Interviewer: The target is a phage tail protein, or possibly one domain of it, and the binder is a minibinder. Nobody has made or tested any binder discussed here; the structures and the effects on binding are all computed.
Target sequence: MTIQLGTTLRNALLDQIETTAGTAPKVQIRSGAQPANCAAADSGTLLAEITLDADWASAASAGVKTFTGLPKSAVASGTGTAAHYRFKDSAGTVTHMQGTVTATGGGGDMTIDNTSVASGQTVQITSWTITAPGA
Starting binder sequence: QKKSVDEMDLPENIKEALKEAYEEQGEDAVEAQLKGMVEMIEENGGEYWDGLPEELQEKIKKEAEEYSQ

Computed backbone of the complex, before any changes:
Amino acid sequence: MTIQLGTTLRNALLDQIETTAGTAPKVQIRSGAQPANCAAADSGTLLAEITLDADWASAASAGVKTFTGLPKSAVASGTGTAAHYRFKDSAGTVTHMQGTVTATGGGGDMTIDNTSVASGQTVQITSWTITAPGA
Amino acid sequence: QKKSVDEMDLPENIKEALKEAYEEQGEDAVEAQLKGMVEMIEENGGEYWDGLPEELQEKIKKEAEEYSQ
Repeated sequence: MTIQLGTTLRNALLDQIETTAGTAPKVQIRSGAQPANCAAADSGTLLAEITLDADWASAASAGVKTFTGLPKSAVASGTGTAAHYRFKDSAGTVTHMQGTVTATGGGGDMTIDNTSVASGQTVQITSWTITAPGA
Repeated sequence: QKKSVDEMDLPENIKEALKEAYEEQGEDAVEAQLKGMVEMIEENGGEYWDGLPEELQEKIKKEAEEYSQ
């Protein structure tokens, strides 16, 4: 990628995602490959749903949006291998972001403590940042 | 003569970033930033920018097209 955007613009774009998602959004951790885009229907098995804090992210800085309140946990409702996340508004109706999930150190867009998930287990998000492209 | 950034139909934080580009590097920088946003929206298949409202994505494309004329 050879196009570069200014840092202030990259921060502004990341902050518009937060404005759009609103407060106390939900993130679903799911099995299988993520859908083609956020508008596509959910795929895979729902393994866990984590409701974030009302104020769930800091203002973007240096082209990075940092999620606050981590580590964040929920009890799994499904069994499977976690592979992607779908980030939704608080009503759970609109997907605003999606990305890969790996165990800590696995290089995913989001990391969790263990991708082998069984119903009734605690799933913990251990890291999650979004870096705006075009640096 | 190109339209001023203040006249663009975009959120204020985005307009402030474009005004910063204008103040530092002029109209060419504003055009490059607008085109860059459009390319990021379209090329990434929505990986990062798909979460922007569709209406905002359309406004960014419209302002970029108008500015390049």

Interviewer: The first design takes that starting binder as the parent and makes P11V, in the loop before helix 1, and D50S, in helix 3. Do these changes reduce the binder's affinity for the target?

Designer: Yes, the prediction is a large reduction, so the parent stays. In the parent, P11 packs against the target's Q16 and D50 against its C38. With both changes in place, the model can't settle on a way for the binder to sit, so there are no new contacts to compare. Valine lacks proline's rigid ring, which may matter in that loop, but the two changes can't be separated.

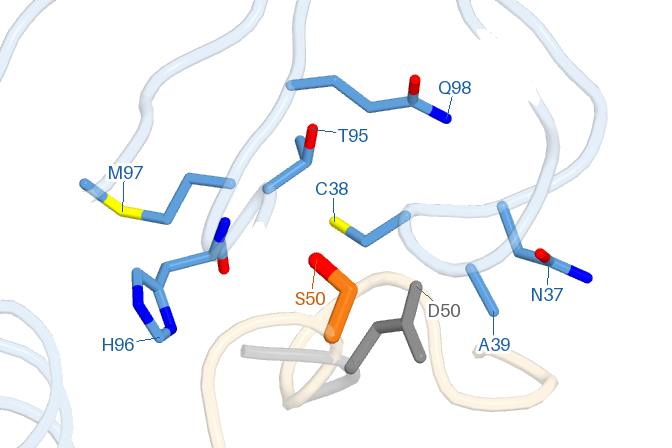
Close-up of D50S, with the old side chain gray, the new one orange and target residues including N37, C38 and H96 blue; the variant is laid onto the earlier design's pose. Dashes in these pictures mark polar contacts in a single prediction; the text goes by what most predictions agree on, which may be fewer bonds.

Interviewer: Next come E47Q and G51A, both in helix 3. Do they weaken binding?

Designer: No, they are predicted to strengthen it, and this design becomes the parent. E47 has no steady contact with the target, while Q47 lightly touches Q98, G99 and D109. G51 has a backbone-to-backbone hydrogen bond with H96; A51 instead packs on the target's I17 and M97. Glutamine also removes a negative charge near D109, which probably helps, though the gain belongs to the pair.

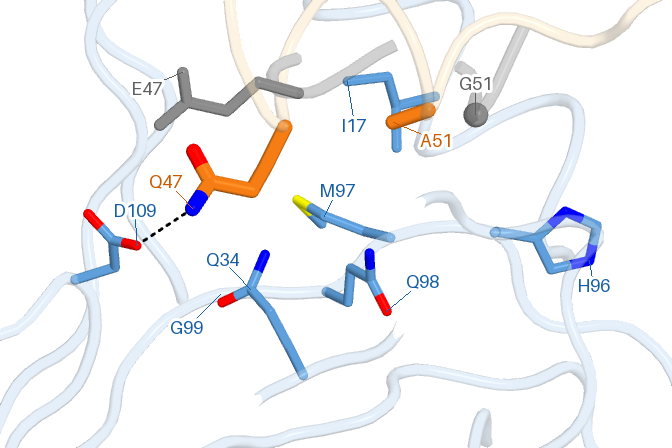
Close-up of E47Q and G51A, with target residues including I17, M97, Q98 and D109.

Interviewer: We are trying to decide which designs to keep, so should the one with I14L, in helix 1, and G36P, in helix 2, bind the target worse than the parent?

Designer: Yes, much worse by prediction, so the parent is kept. I14 packs on the target's A12, and G36 just grazes I3 and L5. The changed binder gets no placement the model trusts. Proline tends to disrupt a helix, so G36P is a likely culprit, but I14L came with it and can't be cleared.

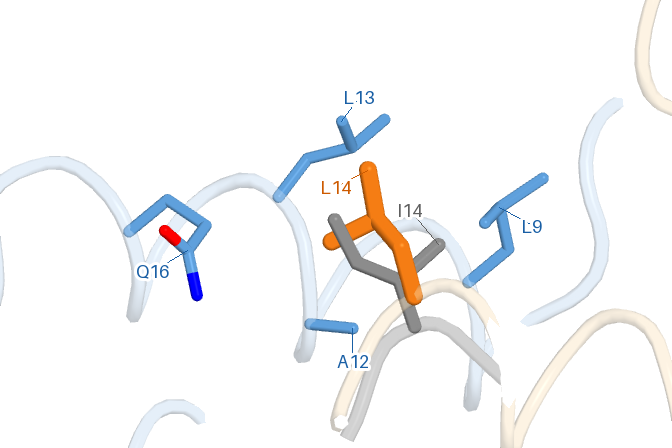
Close-up of I14L, with target residues L9, A12, L13 and Q16.

Interviewer: Does the design with M37F, in helix 2, and Q47E, in helix 3, show enhanced affinity over the parent?

Designer: No, its predicted affinity is greatly diminished, and the parent stands. M37 lies against the target's L5, L9 and L13, a greasy patch, and Q47 lightly touches Q98, G99 and D109. Neither new side chain can be assigned contacts, because the predicted complex is too uncertain. Q47E does restore a negative charge near D109, a plausible source of repulsion, but M37F may be just as much to blame.

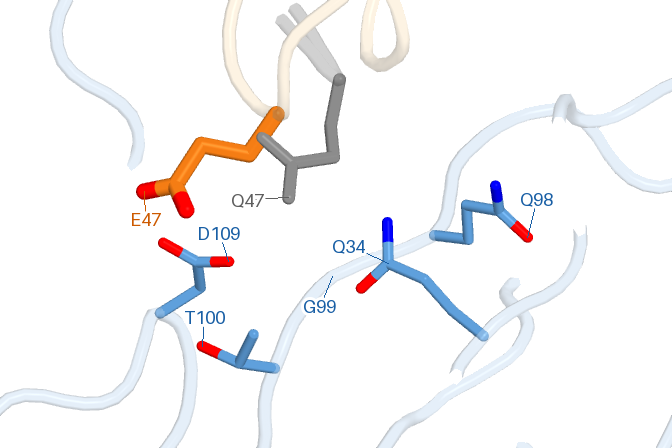
Close-up of Q47E, with target residues Q34, Q98, G99, T100 and D109.

Interviewer: Relative to the parent, would P11G, A17S and L56A together be expected to raise or lower binding? They fall in the first loop, helix 1 and helix 4.

Designer: Lower it, and by a lot, so nothing is carried forward. In the parent, P11 and L56 both pack on the target's Q16, and A17 packs on T8 and L9. The model finds no dependable arrangement for this design. Glycine and alanine offer less side chain to pack with than proline and leucine, which may be part of it; the share due to A17S is unknown.

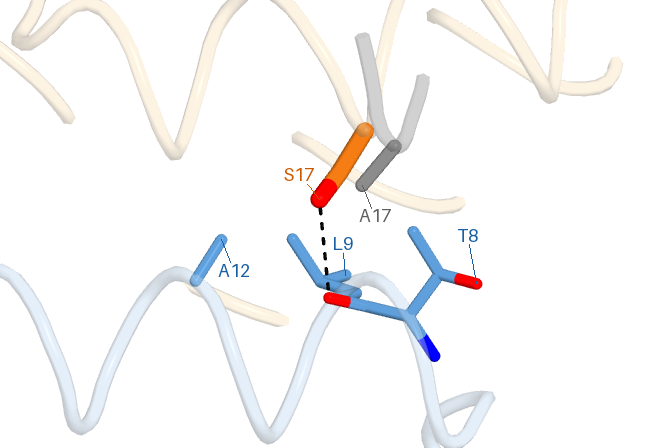
Close-up of A17S, with target residues T8, L9 and A12.

Interviewer: Do P11Y and D50Y undermine what the parent already does well against the target?

Designer: Yes, badly, according to the prediction, and the parent remains. P11 rests on the target's Q16, while D50 only skims N37, C38 and H96. Two tyrosines leave the model without a credible complex. Both are much bulkier than what they replace, so crowding is a reasonable guess, but nothing in the contacts can confirm it.

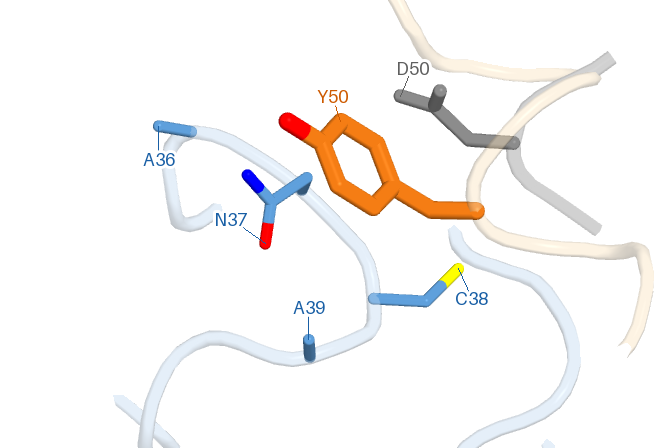
Close-up of D50Y, laid onto the earlier design's pose, with target residues A36, N37, C38 and A39.

Interviewer: Now E20Q in helix 1, Q33N in helix 2 and P53E in the loop before helix 4. Does this combination reduce the binder's affinity for the target?

Designer: Yes, a plain reduction is predicted, and the parent is unchanged. Q20 keeps the hydrogen bond to the target's T8 but loses the packing there, and E53 still packs on T20. The clearest difference is at 33. Q33's side chain hydrogen-bonds to the backbone of Q4 and G6 and packs on L5 and L9; N33 keeps only L9. Asparagine is shorter, so it may not reach, though the other changes could contribute.

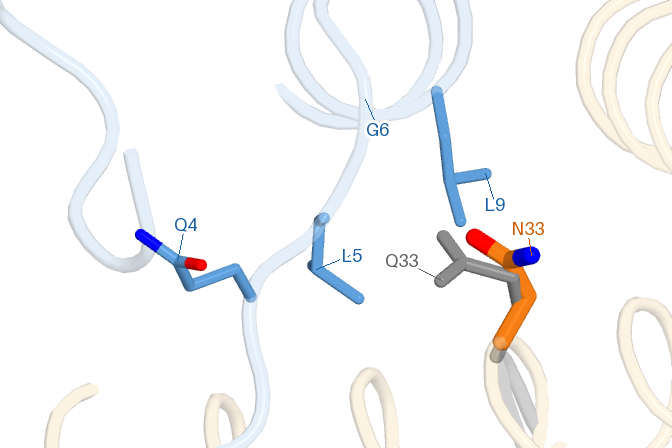
Close-up of Q33N, with target residues Q4, L5, G6 and L9.

Interviewer: Do G36A, in helix 2, and D50L and A51G, in helix 3, weaken binding?

Designer: Yes, they are predicted to, so the parent holds. The binder also shifts on the target. L50 gains packing on I17, and G51 regains the backbone-to-backbone hydrogen bond with H96, but A51's packing on I17 and M97 goes. A36 still only brushes the target. Elsewhere, Q33 and M37 both lose their contact with L5. Those losses may outweigh the gains, but with a moved binder and a mixed set of changes, no single cause stands out.

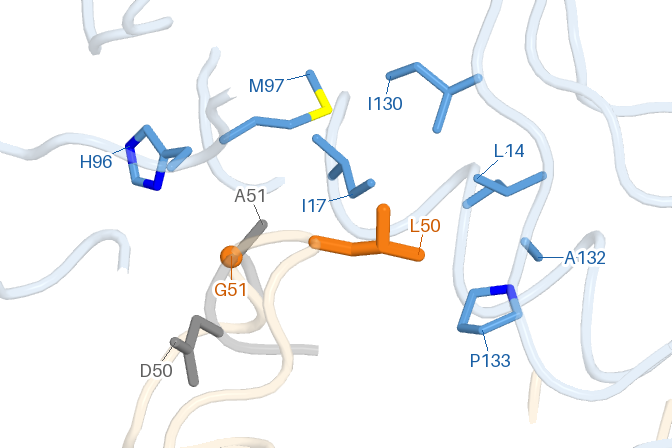
Close-up of D50L and A51G, with the old binder laid onto the new pose and target residues including I17, H96 and M97.

Interviewer: Still deciding what to keep: should the design with P11L, E20D and L56E bind worse than the parent?

Designer: Yes, far worse by prediction, so the parent is retained. E20 both hydrogen-bonds to and packs on the target's T8, while P11 and L56 share Q16. The model can't position the changed binder reliably. Aspartate keeps E20's charge on a shorter side chain, so it may fall short of T8, and L56E swaps a greasy side chain for a charged one. Which change does the damage is open.

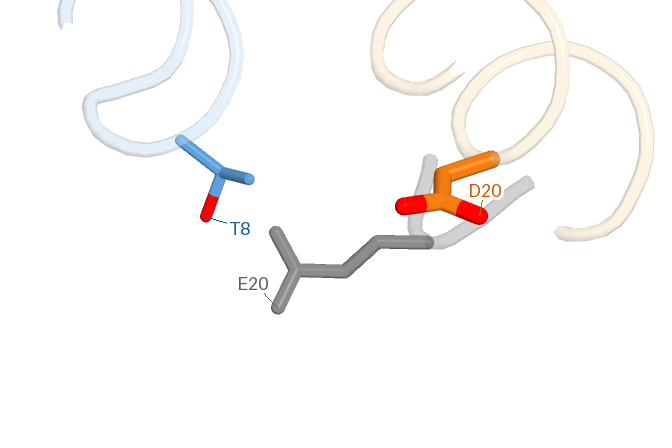
Close-up of E20D, laid onto the earlier design's pose, with the target's T8.

Interviewer: Does the design with Q33Y and Q47H show enhanced affinity over the parent?

Designer: No, its predicted affinity is diminished, and the parent stays. That is instructive, because H47 looks better connected than Q47: its side chain hydrogen-bonds to the backbone of the target's Q98 and to D109. Meanwhile Y33 keeps the bond to G6's backbone and the packing on L9, but loses Q4 and L5, and M40 loses I3. Perhaps the losses around helix 2 cost more than H47 brings in.

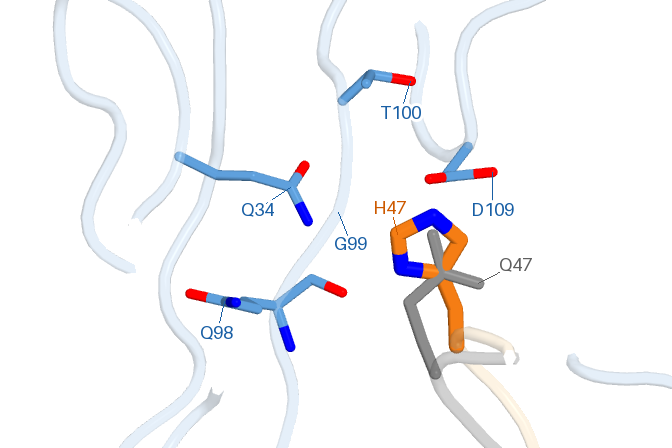
Close-up of Q47H, with target residues Q34, Q98, G99, T100 and D109.

Interviewer: Relative to the parent, would P11D with Q47E be expected to raise or lower binding?

Designer: Lower it, with a large predicted drop, so the parent is kept. P11 packs on the target's Q16, and Q47 sits lightly by Q98, G99 and D109. No trustworthy complex comes out for this pair. Both changes add negative charge, and E47 would bring its charge near D109, which is unlikely to help. The effect of each alone remains unknown.

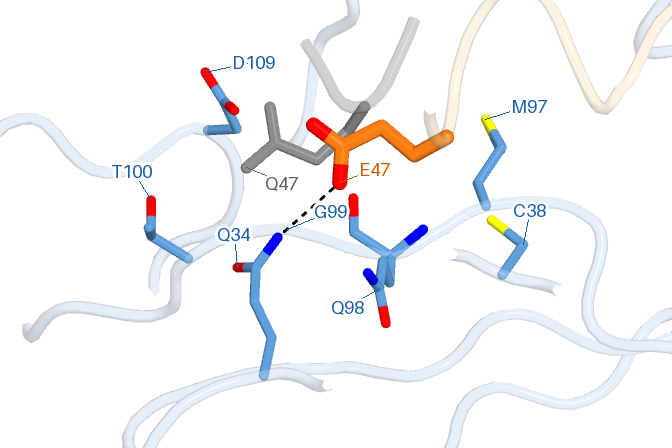
Close-up of Q47E, with target residues including M97, Q98, G99 and D109.

Interviewer: Do E39M, in helix 2, and Y48V, in helix 3, undermine what the parent does well?

Designer: No, they are predicted to build on it, and this design becomes the new parent. M39 packs on the target's I3, as E39 did. V48 keeps L14, A132 and P133 and trades I17 for I130. An uncharged, greasy methionine should suit I3 better than a glutamate, a likely part of the gain. The changes came together, so neither earns sole credit.

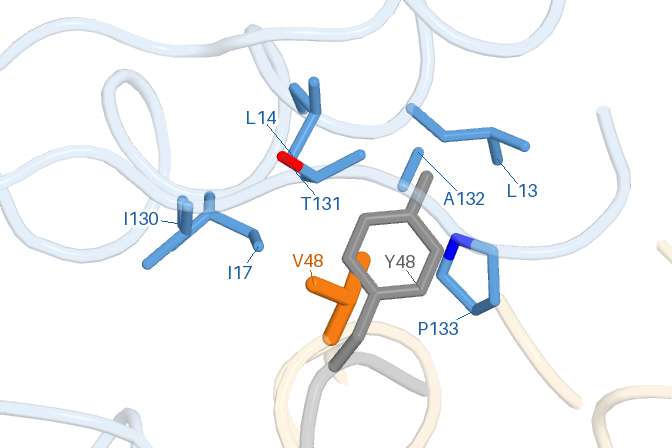
Close-up of Y48V, with target residues including L14, I17, I130, A132 and P133.

Interviewer: Do A17V, in helix 1, and Q33K, in helix 2, reduce the binder's affinity for the target?

Designer: Yes, a reduction is predicted, so the parent stands. V17 keeps its packing on the target's T8 and L9. K33 holds on to L9 but loses L5 and the hydrogen bonds to the backbone of Q4 and G6. E20 also loses its hydrogen bond to T8. W49 picks up R10 and A132, apparently without making up the difference. The loss at 33 is the most visible, though A17V isn't ruled out.

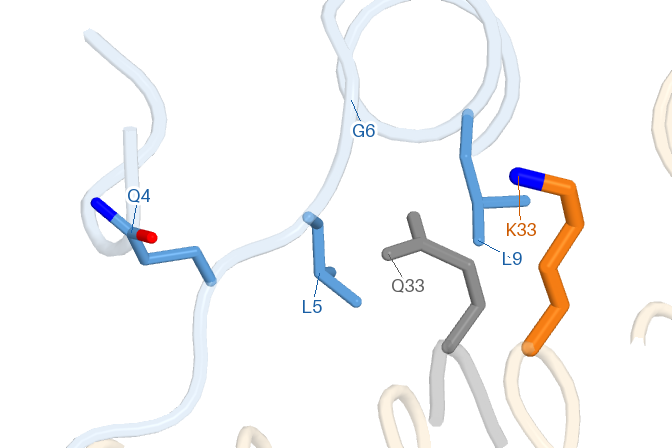
Close-up of Q33K, with target residues Q4, L5, G6 and L9.

Interviewer: Do M39I, Q47H and A51G weaken binding?

Designer: Yes, by prediction, and the parent is unchanged. I39 still packs on the target's I3. In this parent, Q47 hydrogen-bonds to Y85 and packs on M97 and D109, whereas H47 merely brushes Q98. G51 recovers its backbone-to-backbone bond with H96 but gives up A51's packing on I17 and M97. Less greasy contact around M97 may explain the drop, with the three changes still tangled together.

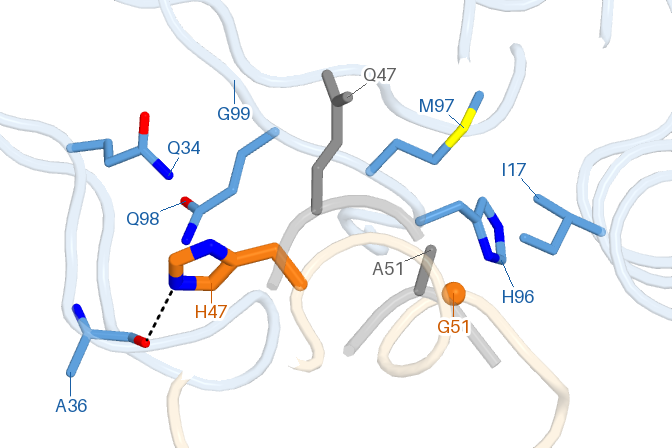
Close-up of Q47H and A51G, with target residues including I17, H96, M97 and Q98.

Interviewer: For the keep-or-drop decision, should the design with N13S, M39Y and W49F bind worse than the parent? They sit in helices 1, 2 and 3.

Designer: No, it should bind much better by prediction, and it becomes the parent. The contacts don't explain a gain of that size. N13 hydrogen-bonds to Q16 and to the backbone of A12, while S13 hardly meets A12. Y39 still packs on I3, and F49 keeps W49's packing on L5, L13 and P133. So aromatic side chains are well tolerated at 39 and 49, but the credit can't be divided.

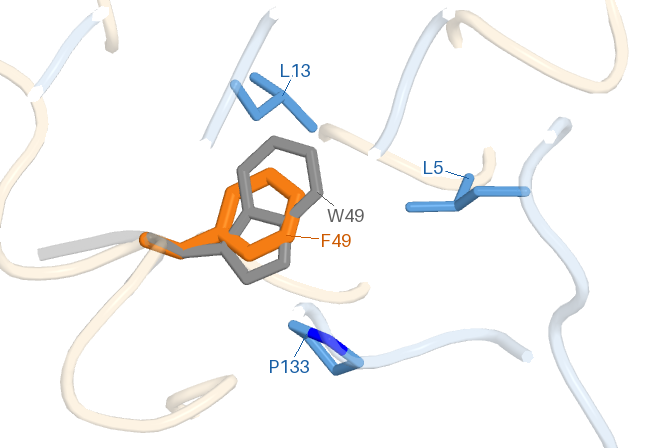
Close-up of W49F, with target residues L5, L13 and P133.

Interviewer: Does the design with Q33L, Y39R and L52I show enhanced affinity over the parent?

Designer: No, it is predicted to be greatly diminished, so the parent remains. Q33 packs on the target's L5 and L9 and hydrogen-bonds to G6's backbone, Y39 packs on I3, and L52, in the loop after helix 3, packs on L13 and Q16. The model offers no firm complex for the new version. Leucine's side chain can't make a hydrogen bond, and arginine puts a charge beside I3; either could hurt.

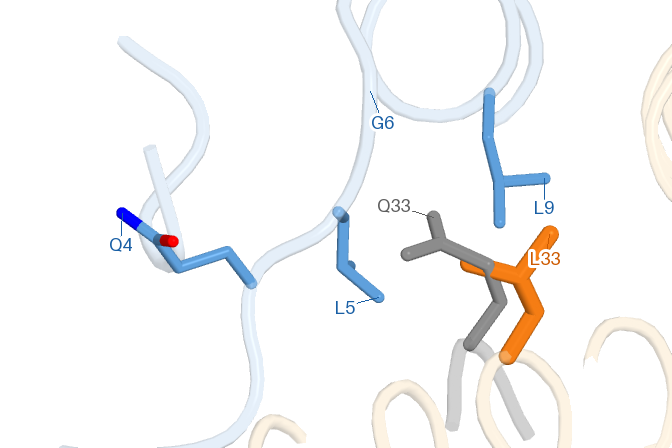
Close-up of Q33L, with target residues Q4, L5, G6 and L9.

Interviewer: Relative to the parent, would A17D with Y39R be expected to raise or lower binding?

Designer: Lower it, again by a wide predicted margin, and the parent is kept. A17 is a small residue against the target's T8 and L9, and Y39 lies on I3. The model can't place this design with any certainty. Both changes bring charge to spots that touch greasy target residues, a probable reason for the fall, but their effects can't be told apart.

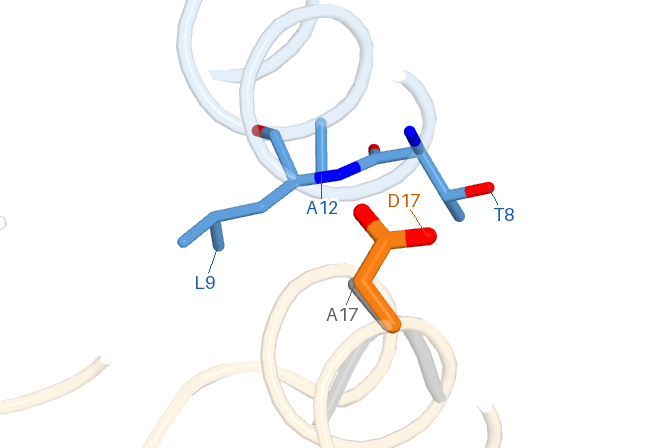
Close-up of A17D, laid onto the earlier design's pose, with target residues T8, L9 and A12.

Interviewer: Do S13R and Q33F undermine what the parent already does well?

Designer: Yes, severely, by prediction, so the parent stands. S13 only grazes the target's A12, while Q33 packs on L5 and L9 and bonds to G6's backbone. What becomes of those contacts is unclear, since the predicted complex isn't reliable. Phenylalanine's side chain can't replace the hydrogen bond, which may be part of the problem, but the large, charged arginine is also a suspect.

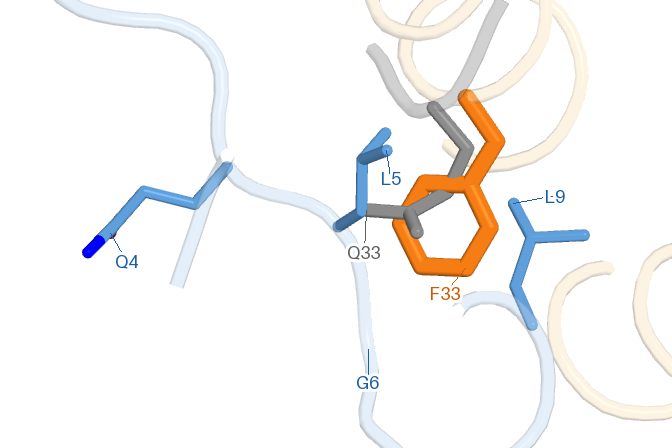
Close-up of Q33F, with target residues Q4, L5, G6 and L9.

Interviewer: Do E20P, in helix 1, and Y39H, in helix 2, reduce the binder's affinity for the target?

Designer: Yes, a reduction is predicted, and the parent is unchanged. P20 has no steady contact, so the hydrogen bond and packing that E20 has with the target's T8 are gone. H39 still packs on I3. Proline has no side-chain group to hydrogen-bond with T8, which probably matters, though Y39H could also play a part.

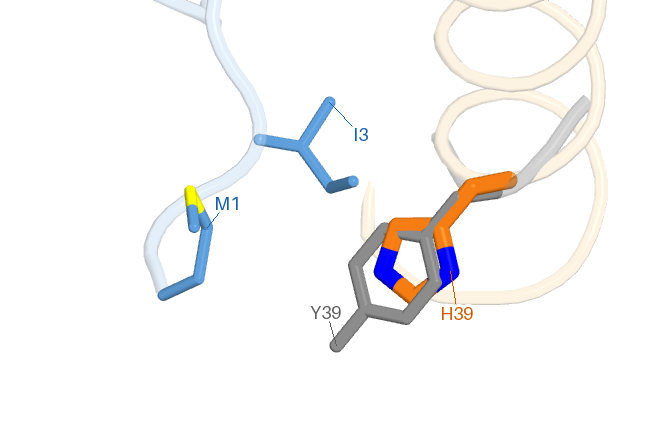
Close-up of Y39H, with target residues M1 and I3.

Interviewer: Which design is the overall best, then?

Designer: The one that brought in N13S, M39Y and W49F. Compared with the starting binder it carries N13S, E39Y, E47Q, Y48V, W49F and G51A, and it is predicted to bind far better.
Final binder sequence: QKKSVDEMDLPESIKEALKEAYEEQGEDAVEAQLKGMVYMIEENGGQVFDALPEELQEKIKKEAEEYSQ

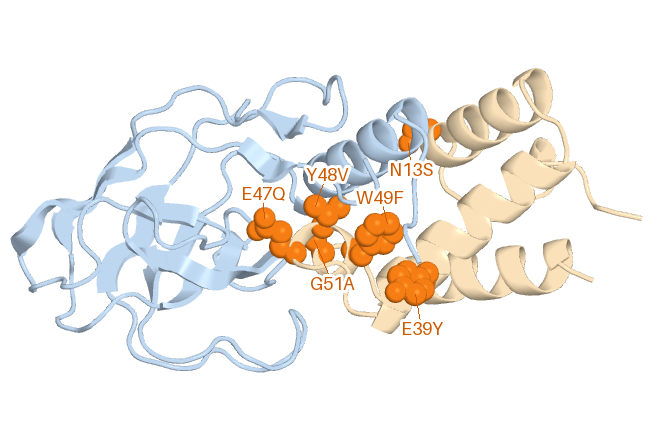
The whole final complex, with the target pale blue, the binder pale orange and the side chains that differ from the start shown as orange spheres.

Interviewer: What does this target want from a binder?

Designer: The predictions favor a greasy core with a few well-placed polar contacts. M37, F49 and L52 cover the target's L13, with M37 also reaching L9 and F49 reaching L5 and P133. V48 adds L14 and P133, and A51 covers I17 and M97. Position 39 wants an uncharged, greasy or aromatic side chain against I3: methionine and tyrosine appear in the improved designs, arginine only in much worse ones.

Position 33 wants glutamine, which packs on L5 and L9 while bonding to G6's backbone. Asparagine, tyrosine, lysine, leucine and phenylalanine all came with losses. Glutamate at 20 serves T8, and glutamine at 47 serves Y85, M97 and D109; no replacement at either paid off. Keep A17 small beside T8 and L9, and keep P11 and L56 against Q16. Every substitute tried at P11 went with a large predicted loss.

Avoid proline within the helices, charge facing I3 or L9, and a negative charge near D109. Hold all this with some doubt, because every design combined changes, so these are patterns across combinations, not proof about any single residue.